Researcher: The target is the bacterial 3-oxoacyl-[acyl-carrier-protein] reductase FabG: MPNALVTGAGTGIGKAIAERLARDGFKVWVTDLDGERAKAVGEALGMPYLPLDVTSRKDLEAARDRVFREDGRLDVLVANAGVSTMNRFLDLTEEEWDFNLTVNAKGTFLTLQTFARAMVHQPLMPGRELRGKIIAIASMAARQAAPLLAHYTASKFAVLGLVQAVAKELAPYRITVNAVNPGFVRTSMQEREVLWESQLRGISPEEVVQEYIRQTPLGRLELPEDVAKVVSFLAGPDSDFITGEAVEVNGGAWIF

The starting design, our first baseline, is a 63-residue minibinder: MSPKARRMLKFLIRMYQAAPPGSDDAREMKLHVIRYARRNGFDLEDSIPDPDLDAWARAFLAT

Here is the predicted structure of the unmutated complex.
Amino acid sequence: MPNALVTGAGTGIGKAIAERLARDGFKVWVTDLDGERAKAVGEALGMPYLPLDVTSRKDLEAARDRVFREDGRLDVLVANAGVSTMNRFLDLTEEEWDFNLTVNAKGTFLTLQTFARAMVHQPLMPGRELRGKIIAIASMAARQAAPLLAHYTASKFAVLGLVQAVAKELAPYRITVNAVNPGFVRTSMQEREVLWESQLRGISPEEVVQEYIRQTPLGRLELPEDVAKVVSFLAGPDSDFITGEAVEVNGGAWIF
Amino acid sequence: MSPKARRMLKFLIRMYQAAPPGSDDAREMKLHVIRYARRNGFDLEDSIPDPDLDAWARAFLAT
Repeated sequence: MPNALVTGAGTGIGKAIAERLARDGFKVWVTDLDGERAKAVGEALGMPYLPLDVTSRKDLEAARDRVFREDGRLDVLVANAGVSTMNRFLDLTEEEWDFNLTVNAKGTFLTLQTFARAMVHQPLMPGRELRGKIIAIASMAARQAAPLLAHYTASKFAVLGLVQAVAKELAPYRITVNAVNPGFVRTSMQEREVLWESQLRGISPEEVVQEYIRQTPLGRLELPEDVAKVVSFLAGPDSDFITGEAVEVNGGAWIF
Repeated sequence: MSPKARRMLKFLIRMYQAAPPGSDDAREMKLHVIRYARRNGFDLEDSIPDPDLDAWARAFLAT
């Protein structure tokens, strides 16, 4: 039975990823900053769970050590934990900048490095040419900036840069590193962002949502499950020759 | 507590307050406040010698 660990798995995209990988036959370590959310999802799936703050090296090392003690390896790492806030650039404070950069950029770095340090020593996956697979959840904002999101955009561009560099360095160890770039995904985080954007722009929350939909050629908000399907592909054998790539999953909201 | 840490806590508290009450996002923002405070040398549930910060902690924990 292959295993996986998903950060930010207590809600939203991370929860959908954990659910999908469980259906795919993975033993899934459900991790989240909120230990109660991790427990709820883990118990519903019959999967292990633990609290995990991706900005804490100690938390990450403890999670790694537990996974390797119990399972002896990690086949798939999904670095999904992240935050998003909005502000006009001219009003953006260092605190808001630091919050987004620390969780999204530094948190992804710490997550990847902490687990990769152990994964490089594990055997190849049975019948495969790889030791393991790393998948980071970035964003359409890592490709196309949006107003009000200068800090968030910077943090997600950093994730893509990290993925590209780490993919090259981990390839000799037979570990792939890829990203997924979601679009406008229906989550509780987006609900807060819609309200905040509504206030900043002086338009209704409903109009903010309609603008997101109008930007999306497939004509609806993305669901967490739409993202989870692509993570399933990157976690499975059909993507074993893909590394250093970022897959756009945004309904056509951005096309390069 | 440094002025920088106080400004960060004020920002995180505002993010918690901006989130829909009872939402997953609000719960997550509350944890960011608590963990940031601990990283900077105090626990919001303890009595805090700085009266302004203690008032913030009491008000925050009441929500």

Where does it sit?

Modeller: Its first helix lies against the target's Glu95, Asp98, Phe99 and Trp196. Its second runs from the target's Arg192 and Arg37, past Leu33 and Asp34, to Asp53 and Asp59. These structures, and every change in binding, are computed predictions without experimental confirmation.

Researcher: The first round gives the binder tryptophan in place of Leu12, tyrosine in place of Asp25 and glutamine in place of Arg27. Leu12 touches the target's Phe99, while Asp25 and Arg27 form salt bridges with its Arg192 and Asp34.

Modeller: This is predicted to be strongly deleterious. The binder has no reliable placement, so contacts cannot explain why.

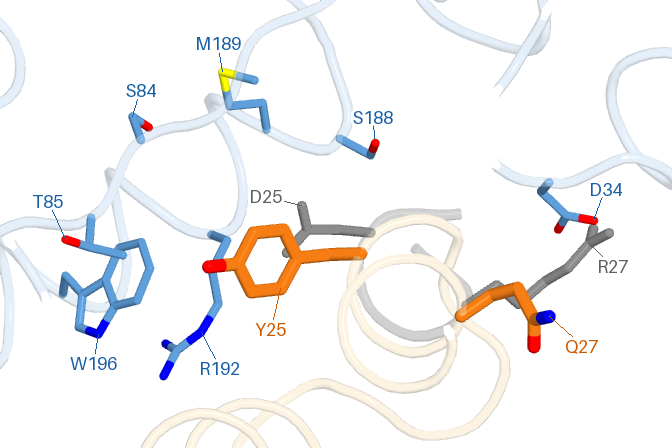
Tyrosine in place of Asp25 and glutamine in place of Arg27 near target Asp34 and Arg192, with old side chains gray, new ones orange and target residues blue. These views use one predicted model apiece and draw its polar contacts as dashes; some don't hold up in repeat predictions, and the text doesn't count them.

Researcher: What about methionine in place of Phe11, isoleucine in place of Leu31 and glutamine in place of Arg35? On the target, Phe11 touches Glu95, Glu96 and Phe99, Leu31 touches Leu33 and Asp34, and Arg35 bridges Asp53 and Asp59.

Modeller: They come out far behind in the prediction. Met11 and Ile31 keep their neighbours, but neutral Gln35 cannot form salt bridges, a likely cost.

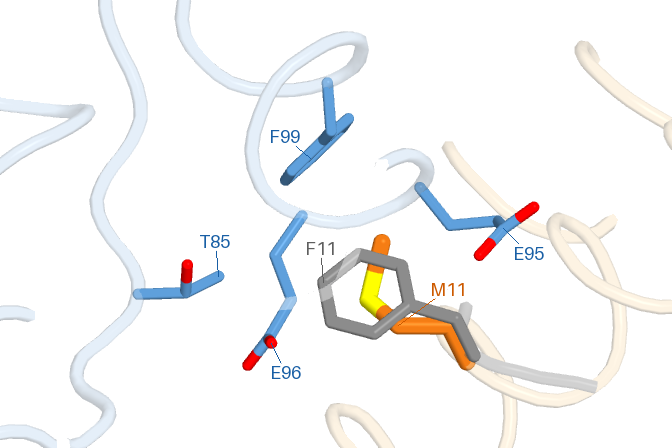
Methionine in place of Phe11, near target Glu95, Glu96 and Phe99.

Researcher: And glutamine in place of Arg35 again, with glutamate in place of Pro20, which rests against the target's Arg192?

Modeller: That is expected to hurt. Glu20 finds no lasting partner, Gln35 only grazes the target, and the binder's Asp24 loses hydrogen bonds. Either swap could be responsible.

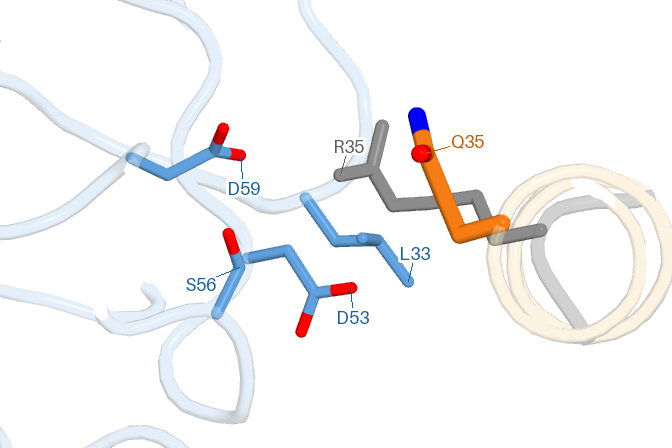
Glutamine in place of Arg35, near target Asp53 and Asp59.

Researcher: Next is asparagine in place of Phe11, beside the target's Phe99, and tyrosine in place of Leu31, beside its Leu33.

Modeller: The pair falls far behind in the prediction, with no dependable pose. Small, polar asparagine may cover Phe99 poorly, but that is only inference.

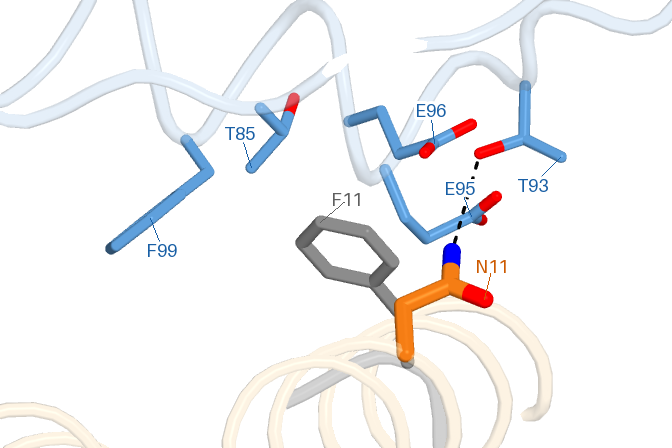
Asparagine in place of Phe11, near target Glu95 and Phe99.

Researcher: Take glycine in place of Asp24, alanine in place of Arg27 and serine in place of His32. On the target, Asp24 hydrogen-bonds to Thr11 and Arg37, Arg27 pairs with Asp34, and His32 touches Leu33 and Phe99.

Modeller: These are expected to hurt badly. Gly24 keeps a backbone hydrogen bond to Arg37, but Ala27 and Ser32 hardly reach the target. Shortening all three probably removes too much contact.

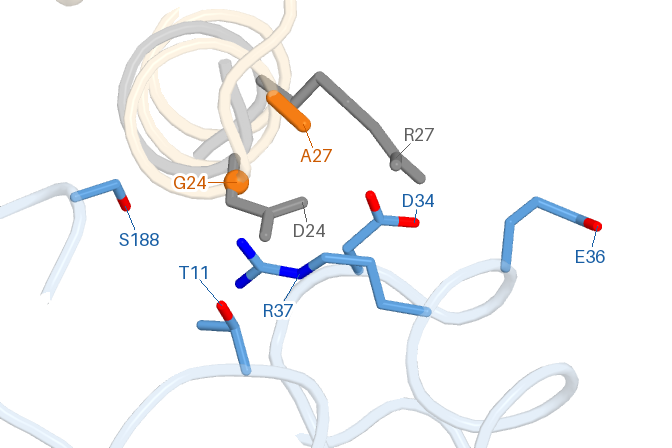
Glycine in place of Asp24 and alanine in place of Arg27, near target Thr11, Asp34 and Arg37.

Researcher: How about threonine in place of Arg7, glutamate in place of Arg35 and lysine in place of Arg39? Arg7 pairs with the target's Glu95, the others with its Asp53, and Arg39 also hydrogen-bonds to its Thr55.

Modeller: The set is predicted to be deleterious. Lys39 keeps the Thr55 bond, but the salt bridges go, and Glu35 puts negative charge beside Asp53, probably repelling it.

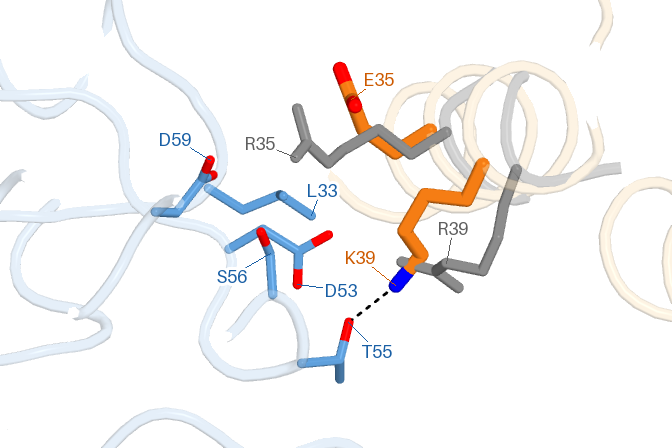
Glutamate in place of Arg35 and lysine in place of Arg39, near target Asp53, Thr55 and Asp59.

Researcher: Now isoleucine in place of Arg7, the partner of the target's Glu95, and glutamate in place of His32, beside its Leu33 and Phe99.

Modeller: The prediction puts this far behind, and the binder's position becomes uncertain. A charge against those hydrophobic residues could be costly, though no contacts confirm it.

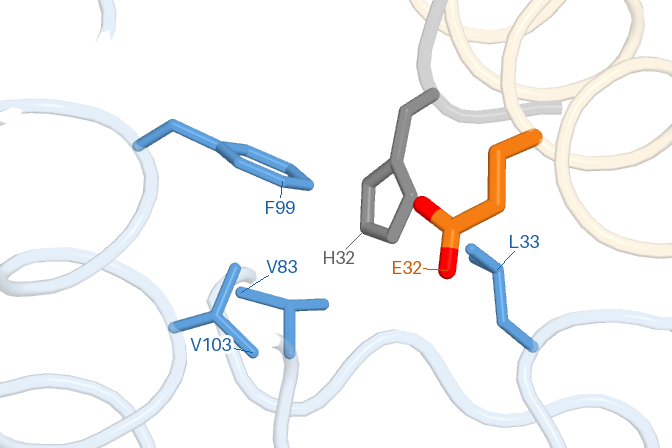
Glutamate in place of His32, near target Leu33 and Phe99.

Researcher: Suppose isoleucine in place of Arg7 comes instead with isoleucine in place of Asp25, which pairs with the target's Arg192.

Modeller: That is expected to hurt. The isoleucines still touch Glu95 and Arg192, but apparently that does not repay the lost salt bridges.

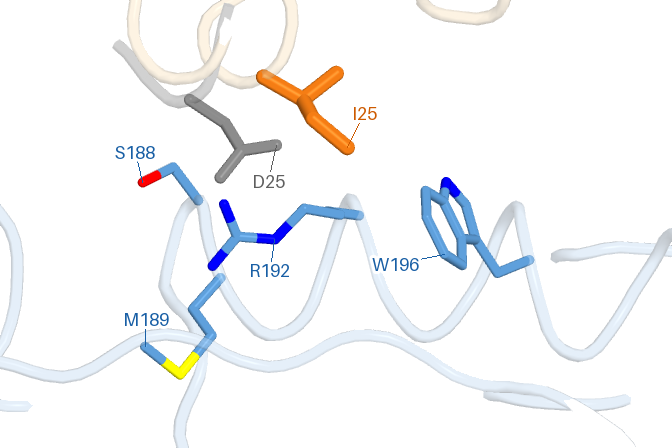
Isoleucine in place of Asp25, near target Arg192 and Trp196.

Researcher: What of tyrosine in place of Lys4 and tyrosine in place of Glu28? The old residues form salt bridges with the target's Asp98 and Arg37, respectively.

Modeller: This is predicted to be beneficial and becomes the baseline. Tyr4 hydrogen-bonds to Asp98. Tyr28 nestles among the target's Thr11, Leu33 and Asp34 and hydrogen-bonds to its Asp32, while the binder's Asp24 takes over the Arg37 bridge. A ring with a hydroxyl seems to suit that partly polar niche, though the swaps share the credit.

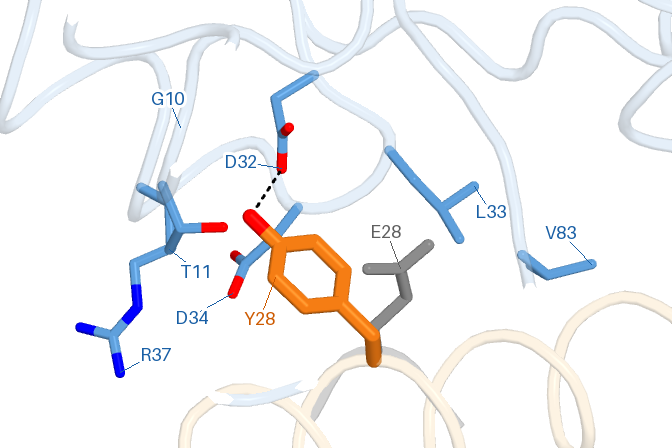
Tyrosine in place of Glu28, near target Thr11, Asp32, Leu33 and Asp34.

Researcher: Then valine in place of Leu12, histidine in place of Tyr28 and histidine in place of Arg39. Leu12 touches the target's Phe99, Tyr28 bonds to its Asp32, and Arg39 to its Asp53 and Thr55.

Modeller: They come out far behind in the prediction. Val12 still touches Phe99 and His39 hydrogen-bonds to both partners, but His28 loses the niche, probably the larger cost.

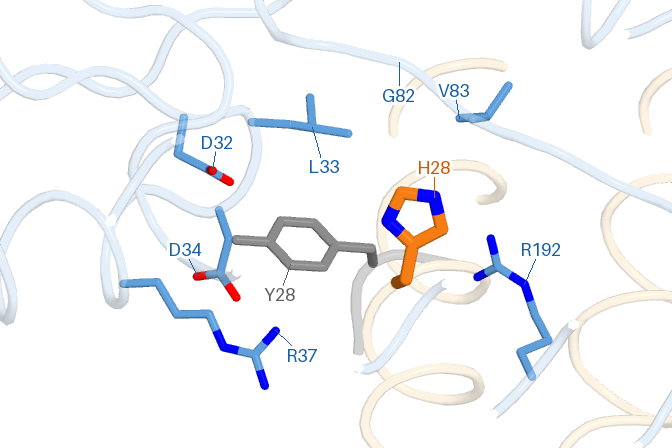
Histidine in place of Tyr28, near target Asp32, Val83 and Arg192.

Researcher: Consider histidine in place of Arg7, histidine in place of Asp25 and threonine in place of Leu31. The old residues meet the target's Glu95, Arg192 and Leu33, respectively.

Modeller: This is predicted to be severely deleterious. No credible pose emerges, leaving the cause unresolved.

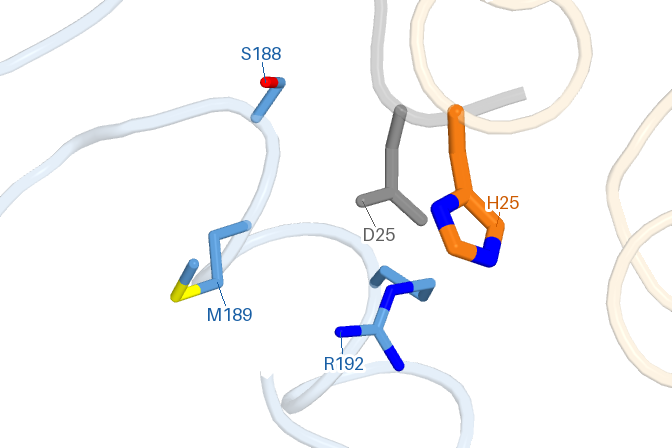
Histidine in place of Asp25, near target Ser188 and Arg192.

Researcher: And tryptophan in place of Phe11, tyrosine in place of Asp25 and phenylalanine in place of Met29? Phe11 and Met29 touch the target's Phe99, and Asp25 pairs with its Arg192.

Modeller: They are expected to hurt. Trp11 reaches the target's Thr85, and Tyr25 and Phe29 its Trp196, but the binder's Tyr28 loses its bond to Asp32. The combined bulk may displace it.

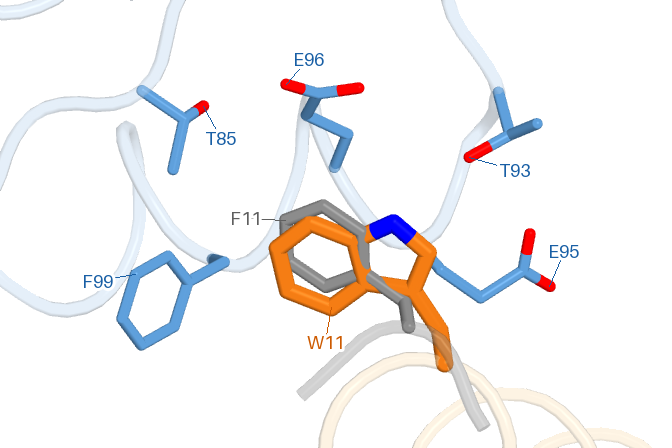
Tryptophan in place of Phe11, near target Thr85, Glu95 and Phe99.

Researcher: Next, tyrosine in place of Met15, which touches the target's Thr85 and Trp196, and leucine in place of His32, which touches its Leu33 and Phe99.

Modeller: This comes out behind in the prediction. Leu32 keeps its neighbours and Tyr15 adds a hydrogen bond to the target's Arg192, yet the binder's Tyr28 again leaves Asp32. That loss may outweigh the gain.

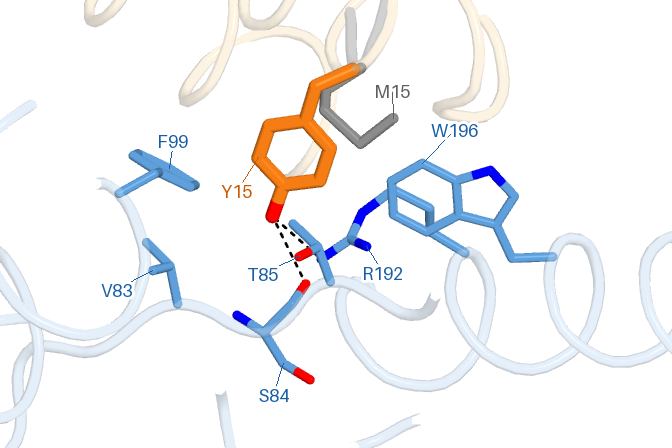
Tyrosine in place of Met15, near target Thr85, Arg192 and Trp196.

Researcher: What about histidine in place of Arg7, lysine in place of Arg27 and glutamine in place of Arg35? These arginines pair with the target's Glu95, Asp34, and Asp53 plus Asp59, respectively.

Modeller: That is expected to hurt considerably. All those bridges vanish while Lys27 stays near the target's positive Arg37, so attraction is probably lost while repulsion remains.

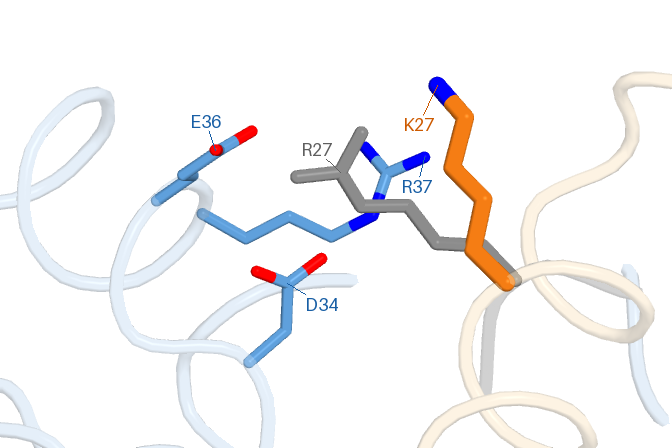
Lysine in place of Arg27, near target Asp34 and Arg37.

Researcher: Now tyrosine in place of Phe11, phenylalanine in place of Asp25 and threonine in place of Arg27. Phe11 touches the target's Glu95, Glu96 and Phe99, and the others pair with its Arg192 and Asp34.

Modeller: The set comes out ahead in the prediction and is carried forward. Tyr11 keeps the same neighbours, Phe25 lies against the target's Arg192 and Trp196, and Thr27 hydrogen-bonds to its Arg37. Phe25's packing may contribute, but tyrosine reached the same residues in a losing round, so accompanying swaps may matter.

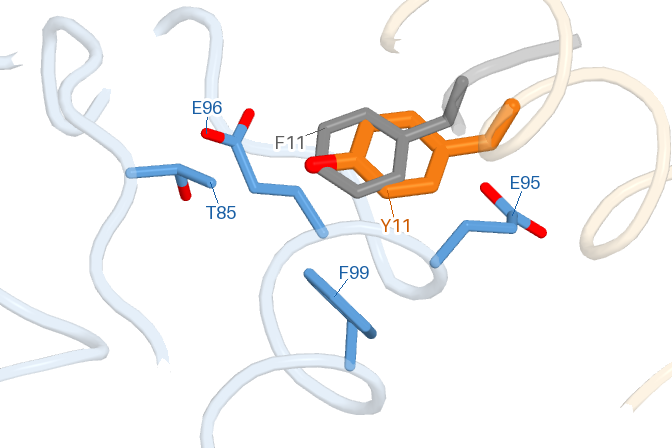
Tyrosine in place of Phe11, near target Glu95, Glu96 and Phe99.

Researcher: Suppose we have arginine in place of Thr27, which bonds to the target's Arg37, and arginine in place of Tyr36, which has no consistent target contact.

Modeller: This is expected to help and becomes the baseline. Arg27 regains the bridge to the target's Asp34, plausibly worth sitting near Arg37. Arg36 finds no regular partner, so contacts cannot explain any contribution from it.

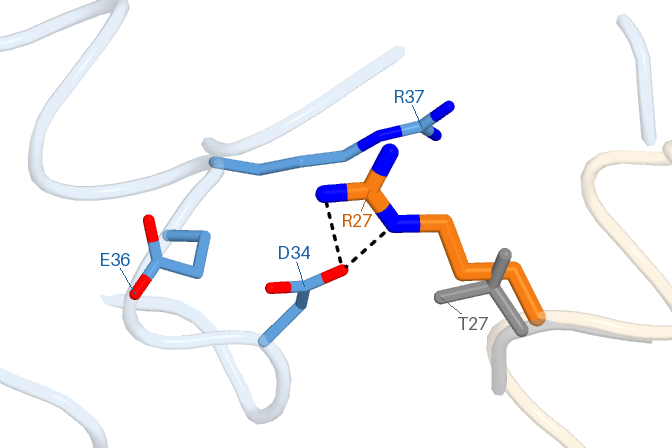
Arginine in place of Thr27, near target Asp34 and Arg37.

Researcher: How about lysine in place of Tyr28, which bonds to the target's Asp32, and lysine in place of Arg39, which holds its Asp53 and Thr55?

Modeller: The pair is predicted to be highly deleterious. Lys28 only brushes the niche and Lys39 loses its hold, suggesting that positive charge cannot substitute for shape and hydrogen bonding.

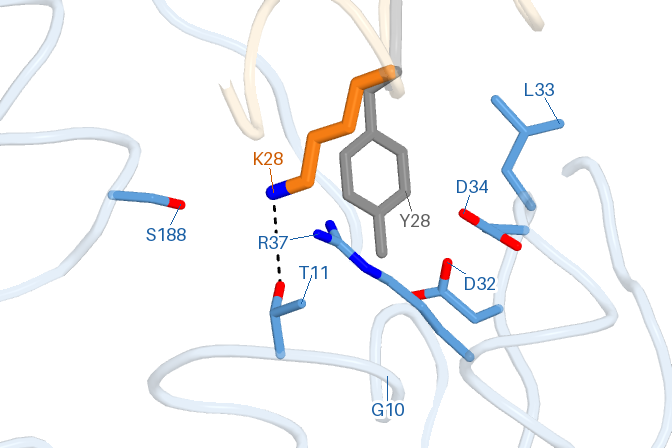
Lysine in place of Tyr28, near target Thr11, Asp32 and Leu33.

Researcher: And phenylalanine in place of Met15, beside the target's Thr85 and Trp196, with lysine in place of Arg27, the partner of its Asp34?

Modeller: They land far behind in the prediction. Phe15 keeps both neighbours and Lys27 bridges the target's Asp34 and Glu36, though the binder's Pro20 leaves Arg192. The contacts hardly explain so large a drop.

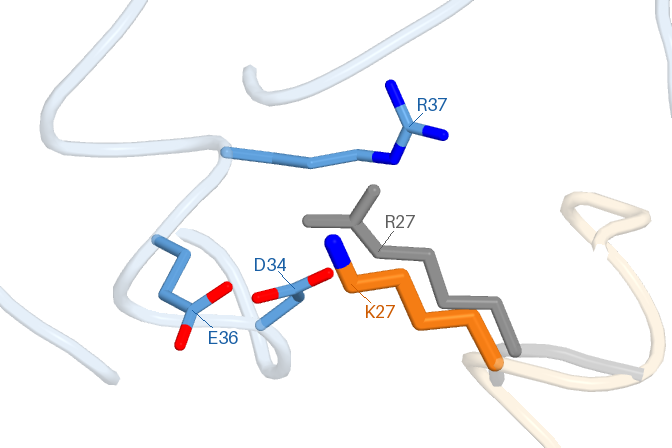
Lysine in place of Arg27, near target Asp34, Glu36 and Arg37.

Researcher: Which design is best overall?

Modeller: The one carrying Tyr4, Tyr11, Phe25, Tyr28 and Arg36, with Arg27 restored. It comes out far ahead of the start in the prediction, with a confidently modelled interface: MSPYARRMLKYLIRMYQAAPPGSDFARYMKLHVIRRARRNGFDLEDSIPDPDLDAWARAFLAT

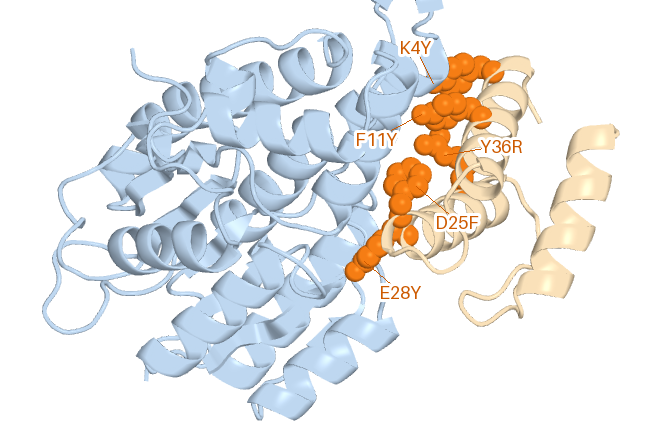
The final complex, with the target pale blue, the binder pale orange and side chains that differ from the start as orange spheres.

Researcher: What does this target want from a binder?

Modeller: The predictions favor arginines at binder positions 7, 27, 35 and 39, facing the target's Glu95, Asp34, Asp59 and Asp53. They favor tyrosine at 28, bonded to the target's Asp32, and at 4, bonded to its Asp98, with aspartate at 24 facing its Arg37. Around the target's Leu33, Phe99 and Trp196, the preferred set is tyrosine at 11, phenylalanine at 25, methionine at 15 and 29, leucine at 12 and 31, and histidine at 32.

They disfavor removing the positive charge at 7 or 35, lysine at 27 or 39, rings at 15, and added bulk that dislodges Tyr28. Because the swaps always come in groups, each preference remains an inference.